Engineer: A phenylalanine sits on a helix at the heart of this site, among aliphatic and acidic side chains. The target is a Bacillus sigma factor, possibly just one domain of it, and the binder is a nanobody, numbered sequentially rather than by an antibody scheme.

The target sequence is MLSLVMKILKKTKIEDIVYNIQNNGGDKDAFIVQYQPFIRKSISSVCRRYITEQDDEYSIGLFAFNEAIEQYSYKKGKSFLAFADLLIKRDVIDYIRKESKHNLVFLKE

The starting nanobody is DVQLQASGGGSVQAGGSLRLSCVASQNISDNQVYGWYRQVPGSQRERVALIIARITEYAGSVEGRFTISRDNAKNSIYLQMNNLKPEDSAVYYCRAYRGRFYWGQGTQVTVSS

Predicted starting complex, target first:
Amino acid sequence: MLSLVMKILKKTKIEDIVYNIQNNGGDKDAFIVQYQPFIRKSISSVCRRYITEQDDEYSIGLFAFNEAIEQYSYKKGKSFLAFADLLIKRDVIDYIRKESKHNLVFLKE
Amino acid sequence: DVQLQASGGGSVQAGGSLRLSCVASQNISDNQVYGWYRQVPGSQRERVALIIARITEYAGSVEGRFTISRDNAKNSIYLQMNNLKPEDSAVYYCRAYRGRFYWGQGTQVTVSS
Repeated sequence: MLSLVMKILKKTKIEDIVYNIQNNGGDKDAFIVQYQPFIRKSISSVCRRYITEQDDEYSIGLFAFNEAIEQYSYKKGKSFLAFADLLIKRDVIDYIRKESKHNLVFLKE
Repeated sequence: DVQLQASGGGSVQAGGSLRLSCVASQNISDNQVYGWYRQVPGSQRERVALIIARITEYAGSVEGRFTISRDNAKNSIYLQMNNLKPEDSAVYYCRAYRGRFYWGQGTQVTVSS
């Protein structure tokens, strides 16, 4: 009985959940906890390695996902997860590029 | 751009408590990632605790004993350390992420048997 109710509730669109977080006092913390596997997967696809909470990229991914919740516009037609994935990957790639630039500067010295 | 100043370290006997403070030079907010890290000489820094909004995560070695918190009105992040053990002795650092990583200066924690 409870399992059937949970299955019916799984049809709730993620974009409606994000809208409620933005506008109607929805629980952002519970939402982020639920999607931590997604966040780690997005980071790992760029880094091509397992990501733990000790990695800088994990902090970057959490920040980017939180920004995606705050910035998401349901009027643009893009799914929330596609938008969040884009922001996470962008920020992780930018971090990697900054690290490579620092290493090149030191090598020329 | 964010300057972080950690304080509250000191010497304590095993089983004791300490509270570390980290004051930020700019207003802090729920959407920034803050953490406490520690380092013993010859080892890499390890993350002890992390906070974003009300979400907290802890290293397994400190879970149940340490609590990270944030007070936006005081621009401060705290680490309450209870039931301290000698293996908790380290230099403790706070760190912020908001598009870049910003490190605080360290504060020494020494736990004697």

Analyst: All the structures and effects on binding here are computed by a model, not measured at the bench. That phenylalanine is the target's Phe63, which meets the nanobody's Val33 in CDR1 and Tyr97 in CDR3. CDR2 reaches across the target's Leu62, Tyr58 and Asp29.

Engineer: Taking the starting nanobody as the baseline, what does Glu57→His + Arg95→Gln do, in CDR2 and CDR3?

Analyst: It is expected to hurt. In the baseline, Glu57 hydrogen-bonds to the target's Gln36 and Tyr58, while Arg95 forms a salt bridge with its Asp56 and a hydrogen bond with its Ser59. The mutant cannot be placed reliably, so its contacts are unknown. Losing the salt bridge is a plausible cause, but either replacement could be responsible.

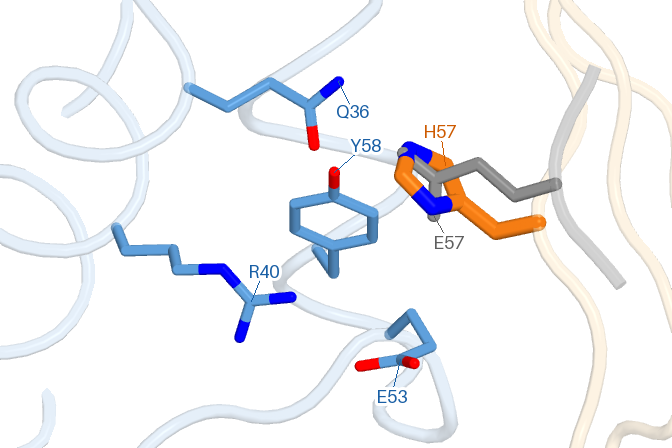
Glu57→His near the target's Gln36, Arg40, Glu53 and Tyr58, with the old side chain gray, the new one orange and target residues blue. Each close-up shows one of several predicted models, with close polar atoms joined by dashes; a bond that most other predictions lack is treated as absent in the text.

Engineer: What about Glu57→Ile + Arg98→Asp, in the same two loops?

Analyst: The predicted effect is strongly positive, and this becomes the baseline. Ile57 gives up the glutamate's hydrogen bonds but stays against the target's Tyr58 and also reaches its Glu53. Removing a negative charge near that acid may help, as may laying a hydrocarbon against the ring. Position 98 only grazes the target's Phe63 before and after. The credit belongs to the pair.

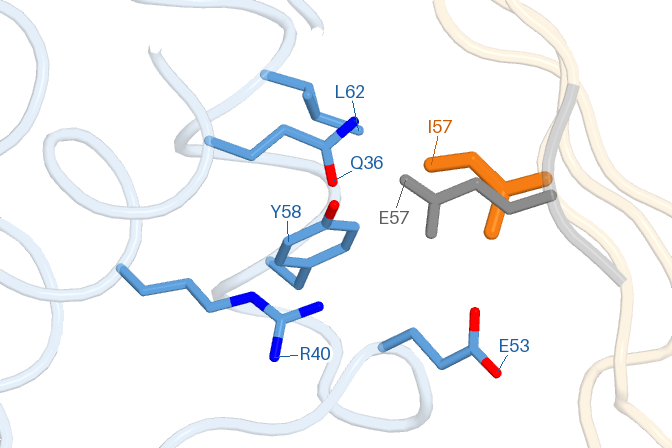
Glu57→Ile with the target's Gln36, Arg40, Glu53, Tyr58 and Leu62.

Engineer: How does Gln32→His in CDR1 fare?

Analyst: It is predicted to improve binding and is carried forward. Both glutamine and histidine just brush the target's Phe63, so the contacts do not explain the gain.

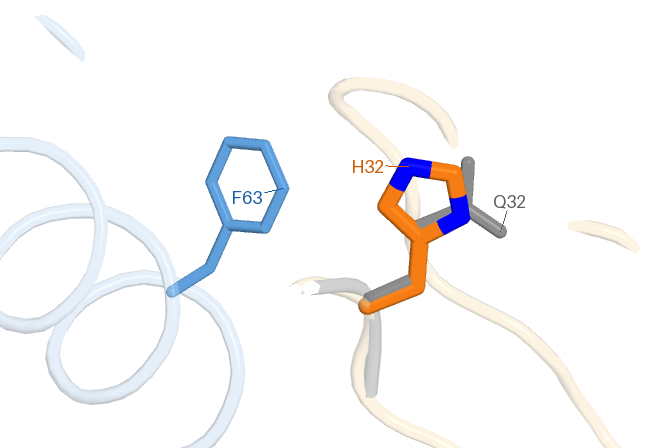
Gln32→His beside the target's Phe63.

Engineer: And Leu50→Val in CDR2?

Analyst: That mutant is a much poorer predicted binder, so leucine stays. Leu50 rests against the target's Leu62, whereas valine, a carbon shorter, makes no consistent contact and probably cannot span the gap. The nanobody's Arg100 also moves away from the target's Lys98, but separating those like charges is evidently no compensation.

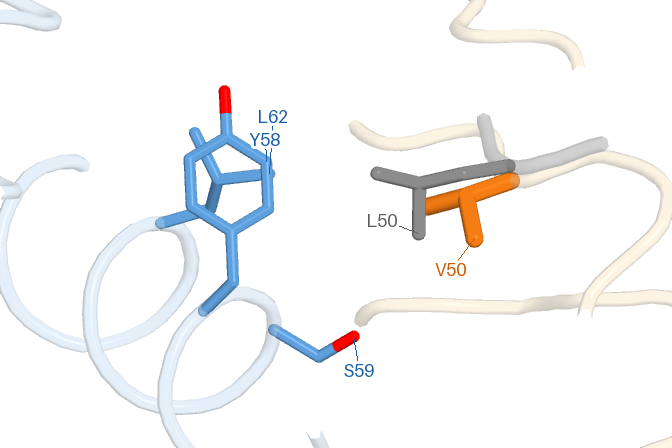
Leu50→Val with the target's Tyr58, Ser59 and Leu62.

Engineer: Further along CDR2, what happens with Ile52→Val?

Analyst: It is predicted to be very damaging and is dropped. Ile52 lies against the target's Leu62 and Asn66, but valine reaches only Leu62. The nanobody's Asn31 loses its hydrogen bond to Asn66 too. One methyl group may therefore help seat both loops on this helix.

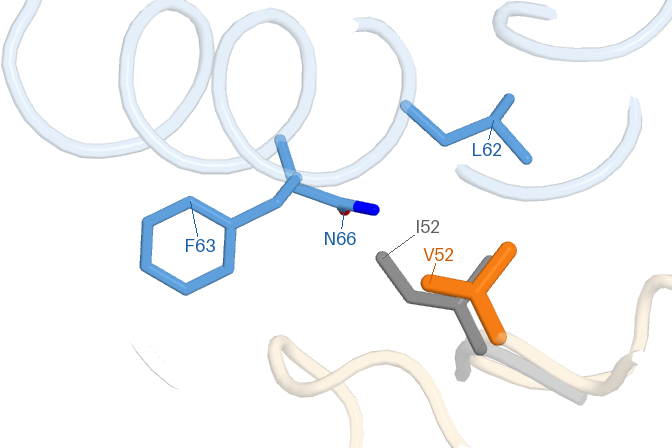
Ile52→Val with the target's Leu62, Phe63 and Asn66.

Engineer: What comes of Ala53→Val + Ile55→Lys, both in CDR2?

Analyst: The pair is expected to hurt badly, leaving the baseline as it is. Ile55 covers the target's Asp29, Ile32 and Val33, and lysine abandons that patch for a salt bridge with the target's Glu53. Position 53 stays marginal, skimming the target's Lys28 and Asp29 as alanine, and Asp29 and Asn66 as valine. An exposed salt bridge may be a poor trade for hydrophobic burial, though Val53 could share the blame.

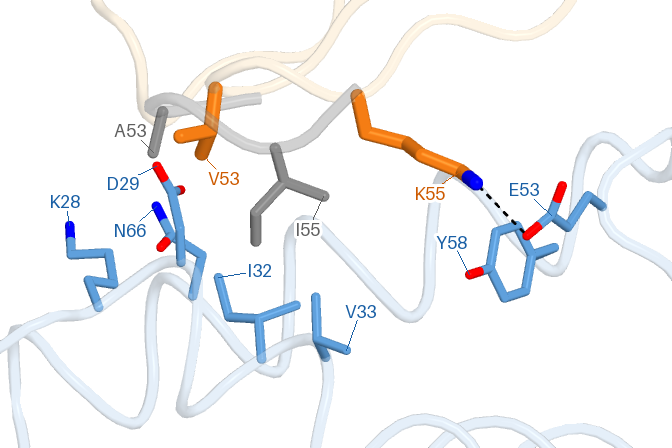
Ala53→Val + Ile55→Lys with the target's Lys28, Asp29, Ile32, Val33, Glu53 and Asn66.

Engineer: What does Ile55→Leu do?

Analyst: Leucine is predicted to be advantageous and joins the baseline. It keeps the target's Asp29 and Ile32 but not its Val33. The nanobody's own Val33 lets go of the target's Ser59, and its Ile52 leaves the target's Leu62. With contacts only being lost, the reason for the gain is unclear.

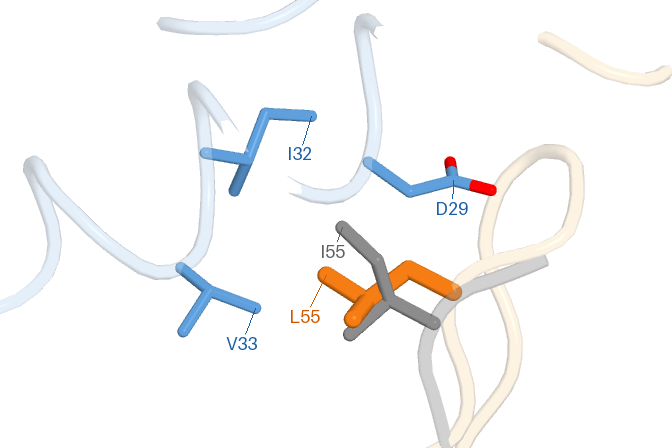
Ile55→Leu with the target's Asp29, Ile32 and Val33.

Engineer: How about the nanobody's Val33→Leu + Tyr58→Glu, in CDR1 and CDR2?

Analyst: The predicted effect is neutral, and neither is kept. Leu33 trades valine's contact with the target's Phe63 for its Ser59 and Leu62, plausibly an even exchange. The nanobody's Tyr58 hardly reaches the target's Glu53, and glutamate there has no lasting partner. Opposing effects could also be cancelling.

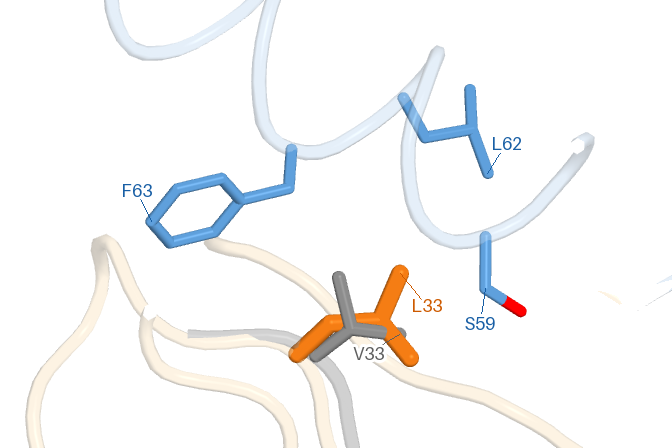
The nanobody's Val33→Leu with the target's Ser59, Leu62 and Phe63.

Engineer: Back in CDR2, what is the result of Ile52→Asn?

Analyst: It is predicted to impair binding severely, so isoleucine remains. Where Ile52 leans on the target's Asn66, asparagine hydrogen-bonds to it and touches Leu62. Around it, the nanobody's Asn31 switches its hydrogen bond from Asn66 to the target's Glu70, and His32 settles against the target's Phe63. But Leu50 loses the target's Leu62, and Leu55 loses its Ile32. A polar amide seems to disturb this nonpolar stretch more than its hydrogen bond repays.

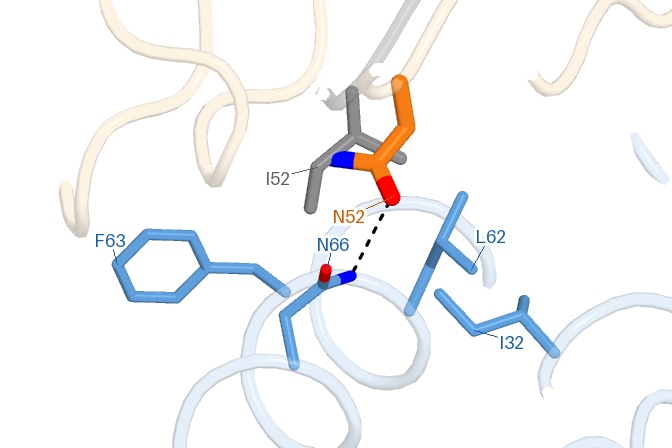
Ile52→Asn with the target's Ile32, Leu62, Phe63 and Asn66.

Engineer: What about Asp98→Val + Phe101→Thr in CDR3?

Analyst: The predicted effect is strongly negative, and both are discarded. Phe101 nestles among the target's Asp56, Ser59, Ile60 and Tyr95, while threonine scarcely reaches Tyr95. Position 98 remains at the fringe of the target's Phe63. Elsewhere, the framework's Arg47 gains contact with the target's Gln54, and Leu50 slips off its Leu62. Losing the ring is the likelier cause, though the pair does not isolate it.

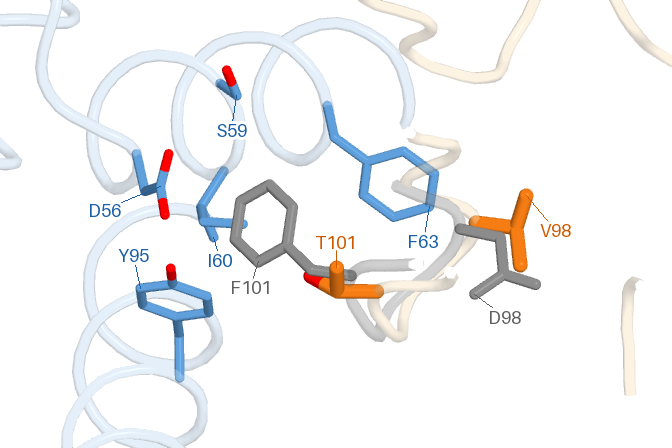
Asp98→Val + Phe101→Thr with the target's Asp56, Ser59, Ile60, Phe63 and Tyr95.

Engineer: And Arg54→Glu in CDR2?

Analyst: This one is a poorer predicted binder, so arginine stays. Either side chain makes only glancing contact with the target's Asp29, but charge acts at a distance, and an acid beside an acid is probably unfavorable. The nanobody's Leu50 also loses the target's Leu62.

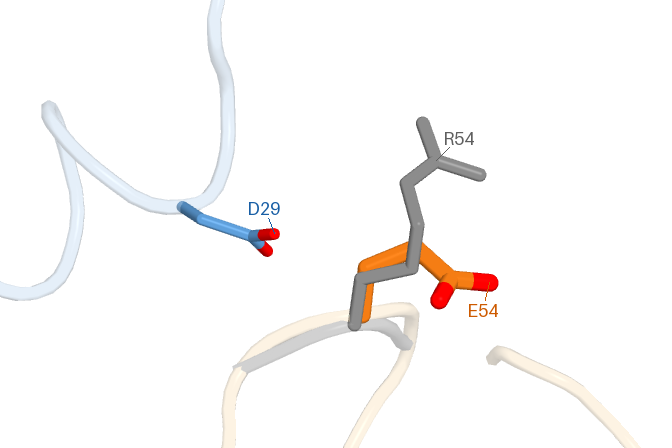
Arg54→Glu beside the target's Asp29.

Engineer: How does Ile52→Leu + Ala53→Asn compare, in that same loop?

Analyst: It is expected to help and becomes the baseline. Leu52 keeps the target's Asn66 and regains its Leu62. Alanine hardly reaches the target's Lys28 and Asp29, whereas Asn53 lies against both and hydrogen-bonds to Asp29. An amide suits such a charged edge, although this mutant alone cannot divide the credit.

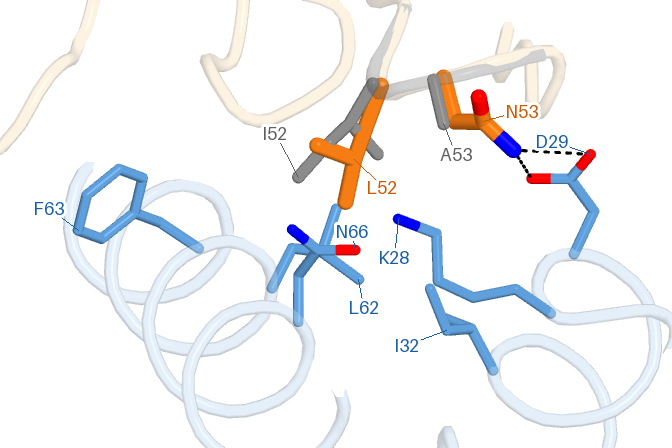
Ile52→Leu + Ala53→Asn with the target's Lys28, Asp29, Ile32, Leu62, Phe63 and Asn66.

Engineer: What happens with Leu55→Val?

Analyst: Valine is predicted to be tolerated, without a gain, so Leu55 stays. It holds the target's Asp29 and Ile32 and adds its Val33. Meanwhile Arg47 leans on the target's Glu53 and loses a hydrogen bond to its Ser59, and Leu50 leaves its Leu62. This patch appears to accept aliphatic side chains of different lengths.

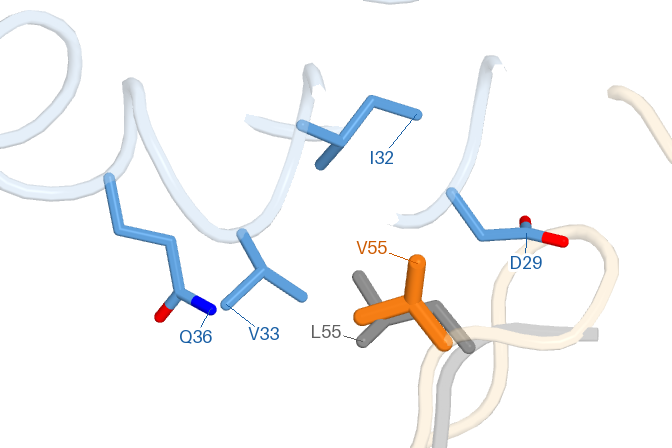
Leu55→Val with the target's Asp29, Ile32, Val33 and Gln36.

Engineer: What does Phe101→Tyr do in CDR3?

Analyst: Predicted binding is about the same, and phenylalanine is retained. Tyrosine still sits against the target's Asp56, Ile60 and Tyr95, giving up Ser59 and adding a hydrogen bond to the backbone of Asp56. That fits the idea that the ring does the work, with the hydroxyl offering no net benefit.

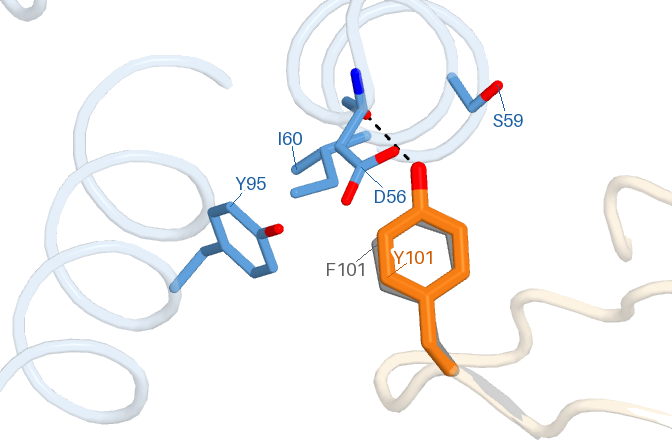
Phe101→Tyr with the target's Asp56, Ser59, Ile60 and Tyr95.

Engineer: What if position 52 reverts, with Leu52→Ile?

Analyst: The predicted effect is negligible, so the baseline keeps leucine. Isoleucine touches the target's Asn66 but not its Leu62. Asn53 eases off the target's Asp29 and gains hydrogen bonds to its Lys28 and Asn66, while Leu55 reaches its Val33. Since the two isomers fare alike, Asn53 probably supplies the gain of the earlier pair.

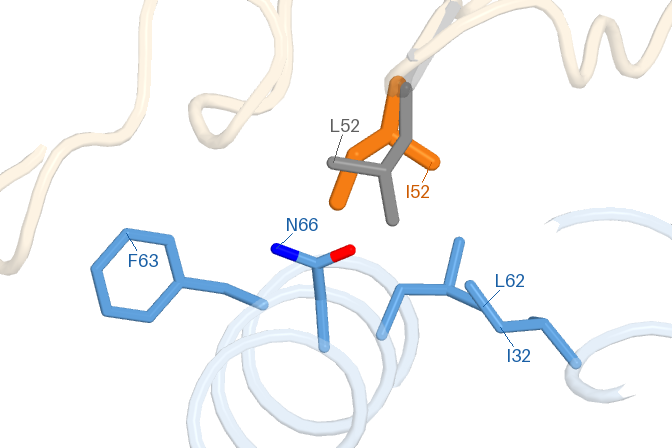
Leu52→Ile with the target's Ile32, Leu62, Phe63 and Asn66.

Engineer: How about Leu52→Val + Tyr97→Thr, in CDR2 and CDR3?

Analyst: Together they are predicted to be highly damaging and are not adopted. Tyr97 lies against the target's Ile60 and Phe63, while threonine meets only Ser59. Val52 still touches the target's Leu62 and Asn66, but Asn31 shifts from the target's Lys28 to its Glu67, and Arg47 and Leu50 lose their holds on its Ser59 and Leu62. The missing ring looks costly, yet valine at 52 is also unfavorable alone in an earlier baseline, so both may contribute.

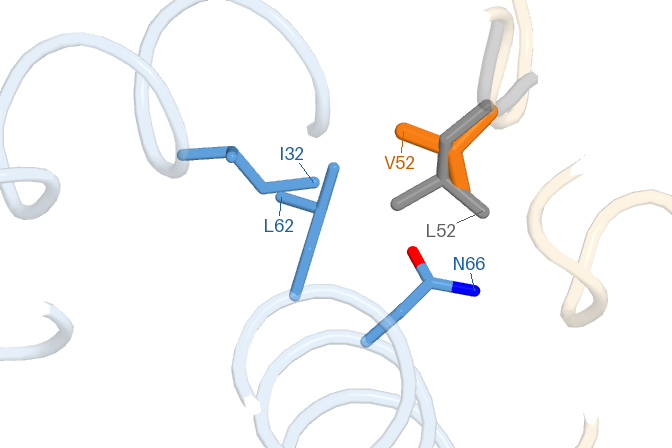
Leu52→Val with the target's Ile32, Leu62 and Asn66.

Engineer: And Leu50→Ile in CDR2?

Analyst: It is predicted to be tolerated, with no advantage, so Leu50 stays. Leucine rests on the target's Leu62, while isoleucine only skims Ser59 and Leu62. That contact alone thus cannot explain valine's large penalty here, and side-chain volume may matter more.

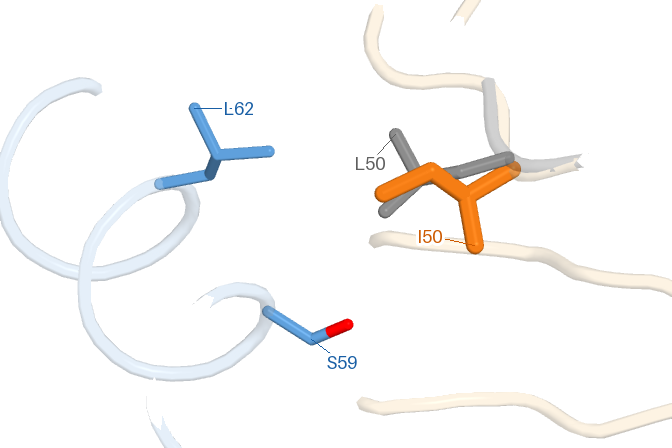
Leu50→Ile with the target's Ser59 and Leu62.

Engineer: Which design comes out best overall?

Analyst: The one carrying Gln32→His + Ile52→Leu + Ala53→Asn + Ile55→Leu + Glu57→Ile + Arg98→Asp. It is a far better predicted binder than the start, and its interface is modelled with confidence.

Its sequence is DVQLQASGGGSVQAGGSLRLSCVASQNISDNHVYGWYRQVPGSQRERVALILNRLTIYAGSVEGRFTISRDNAKNSIYLQMNNLKPEDSAVYYCRAYDGRFYWGQGTQVTVSS

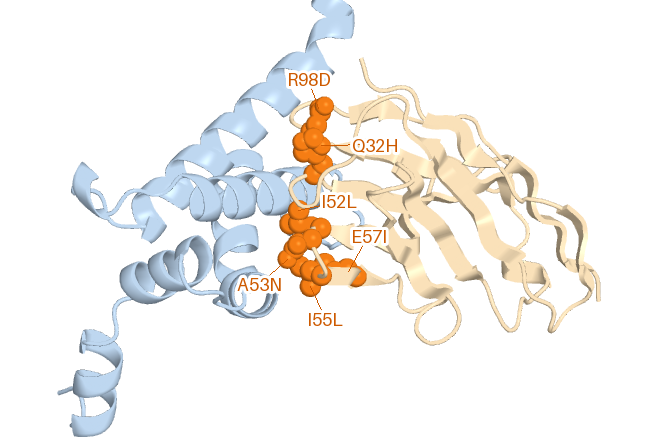
The final complex, with the target pale blue, the nanobody pale orange and the side chains that differ from the start as orange spheres.

Engineer: So what does this target want from a binder?

Analyst: The predictions favor a largely nonpolar CDR2. That means leucine or isoleucine at 50 and 52, by the target's Leu62 and Asn66, and an aliphatic residue, preferably leucine, at 55, over its Ile32. Isoleucine at 57 fits against the target's Tyr58, though its gain is shared with Asp98. In CDR3 they favor rings, with Tyr97 on the target's Ile60 and Phe63, and phenylalanine or tyrosine at 101 between its Asp56 and Tyr95.

Around that core, they favor partners for the target's acids: Asn53 and Arg54 for Asp29, and probably Arg95 for Asp56. Asn31 and the framework's Arg47 supply hydrogen bonds at either end, and His32 is preferred for reasons the contacts leave open.

They disfavor valine at 50 or 52, asparagine at 52 and an acid at 54. Lysine at 55 and threonine in place of either ring also look unfavorable, though each appears only in a pair. A new hydrogen bond or salt bridge is not expected to make up for lost hydrophobic packing here.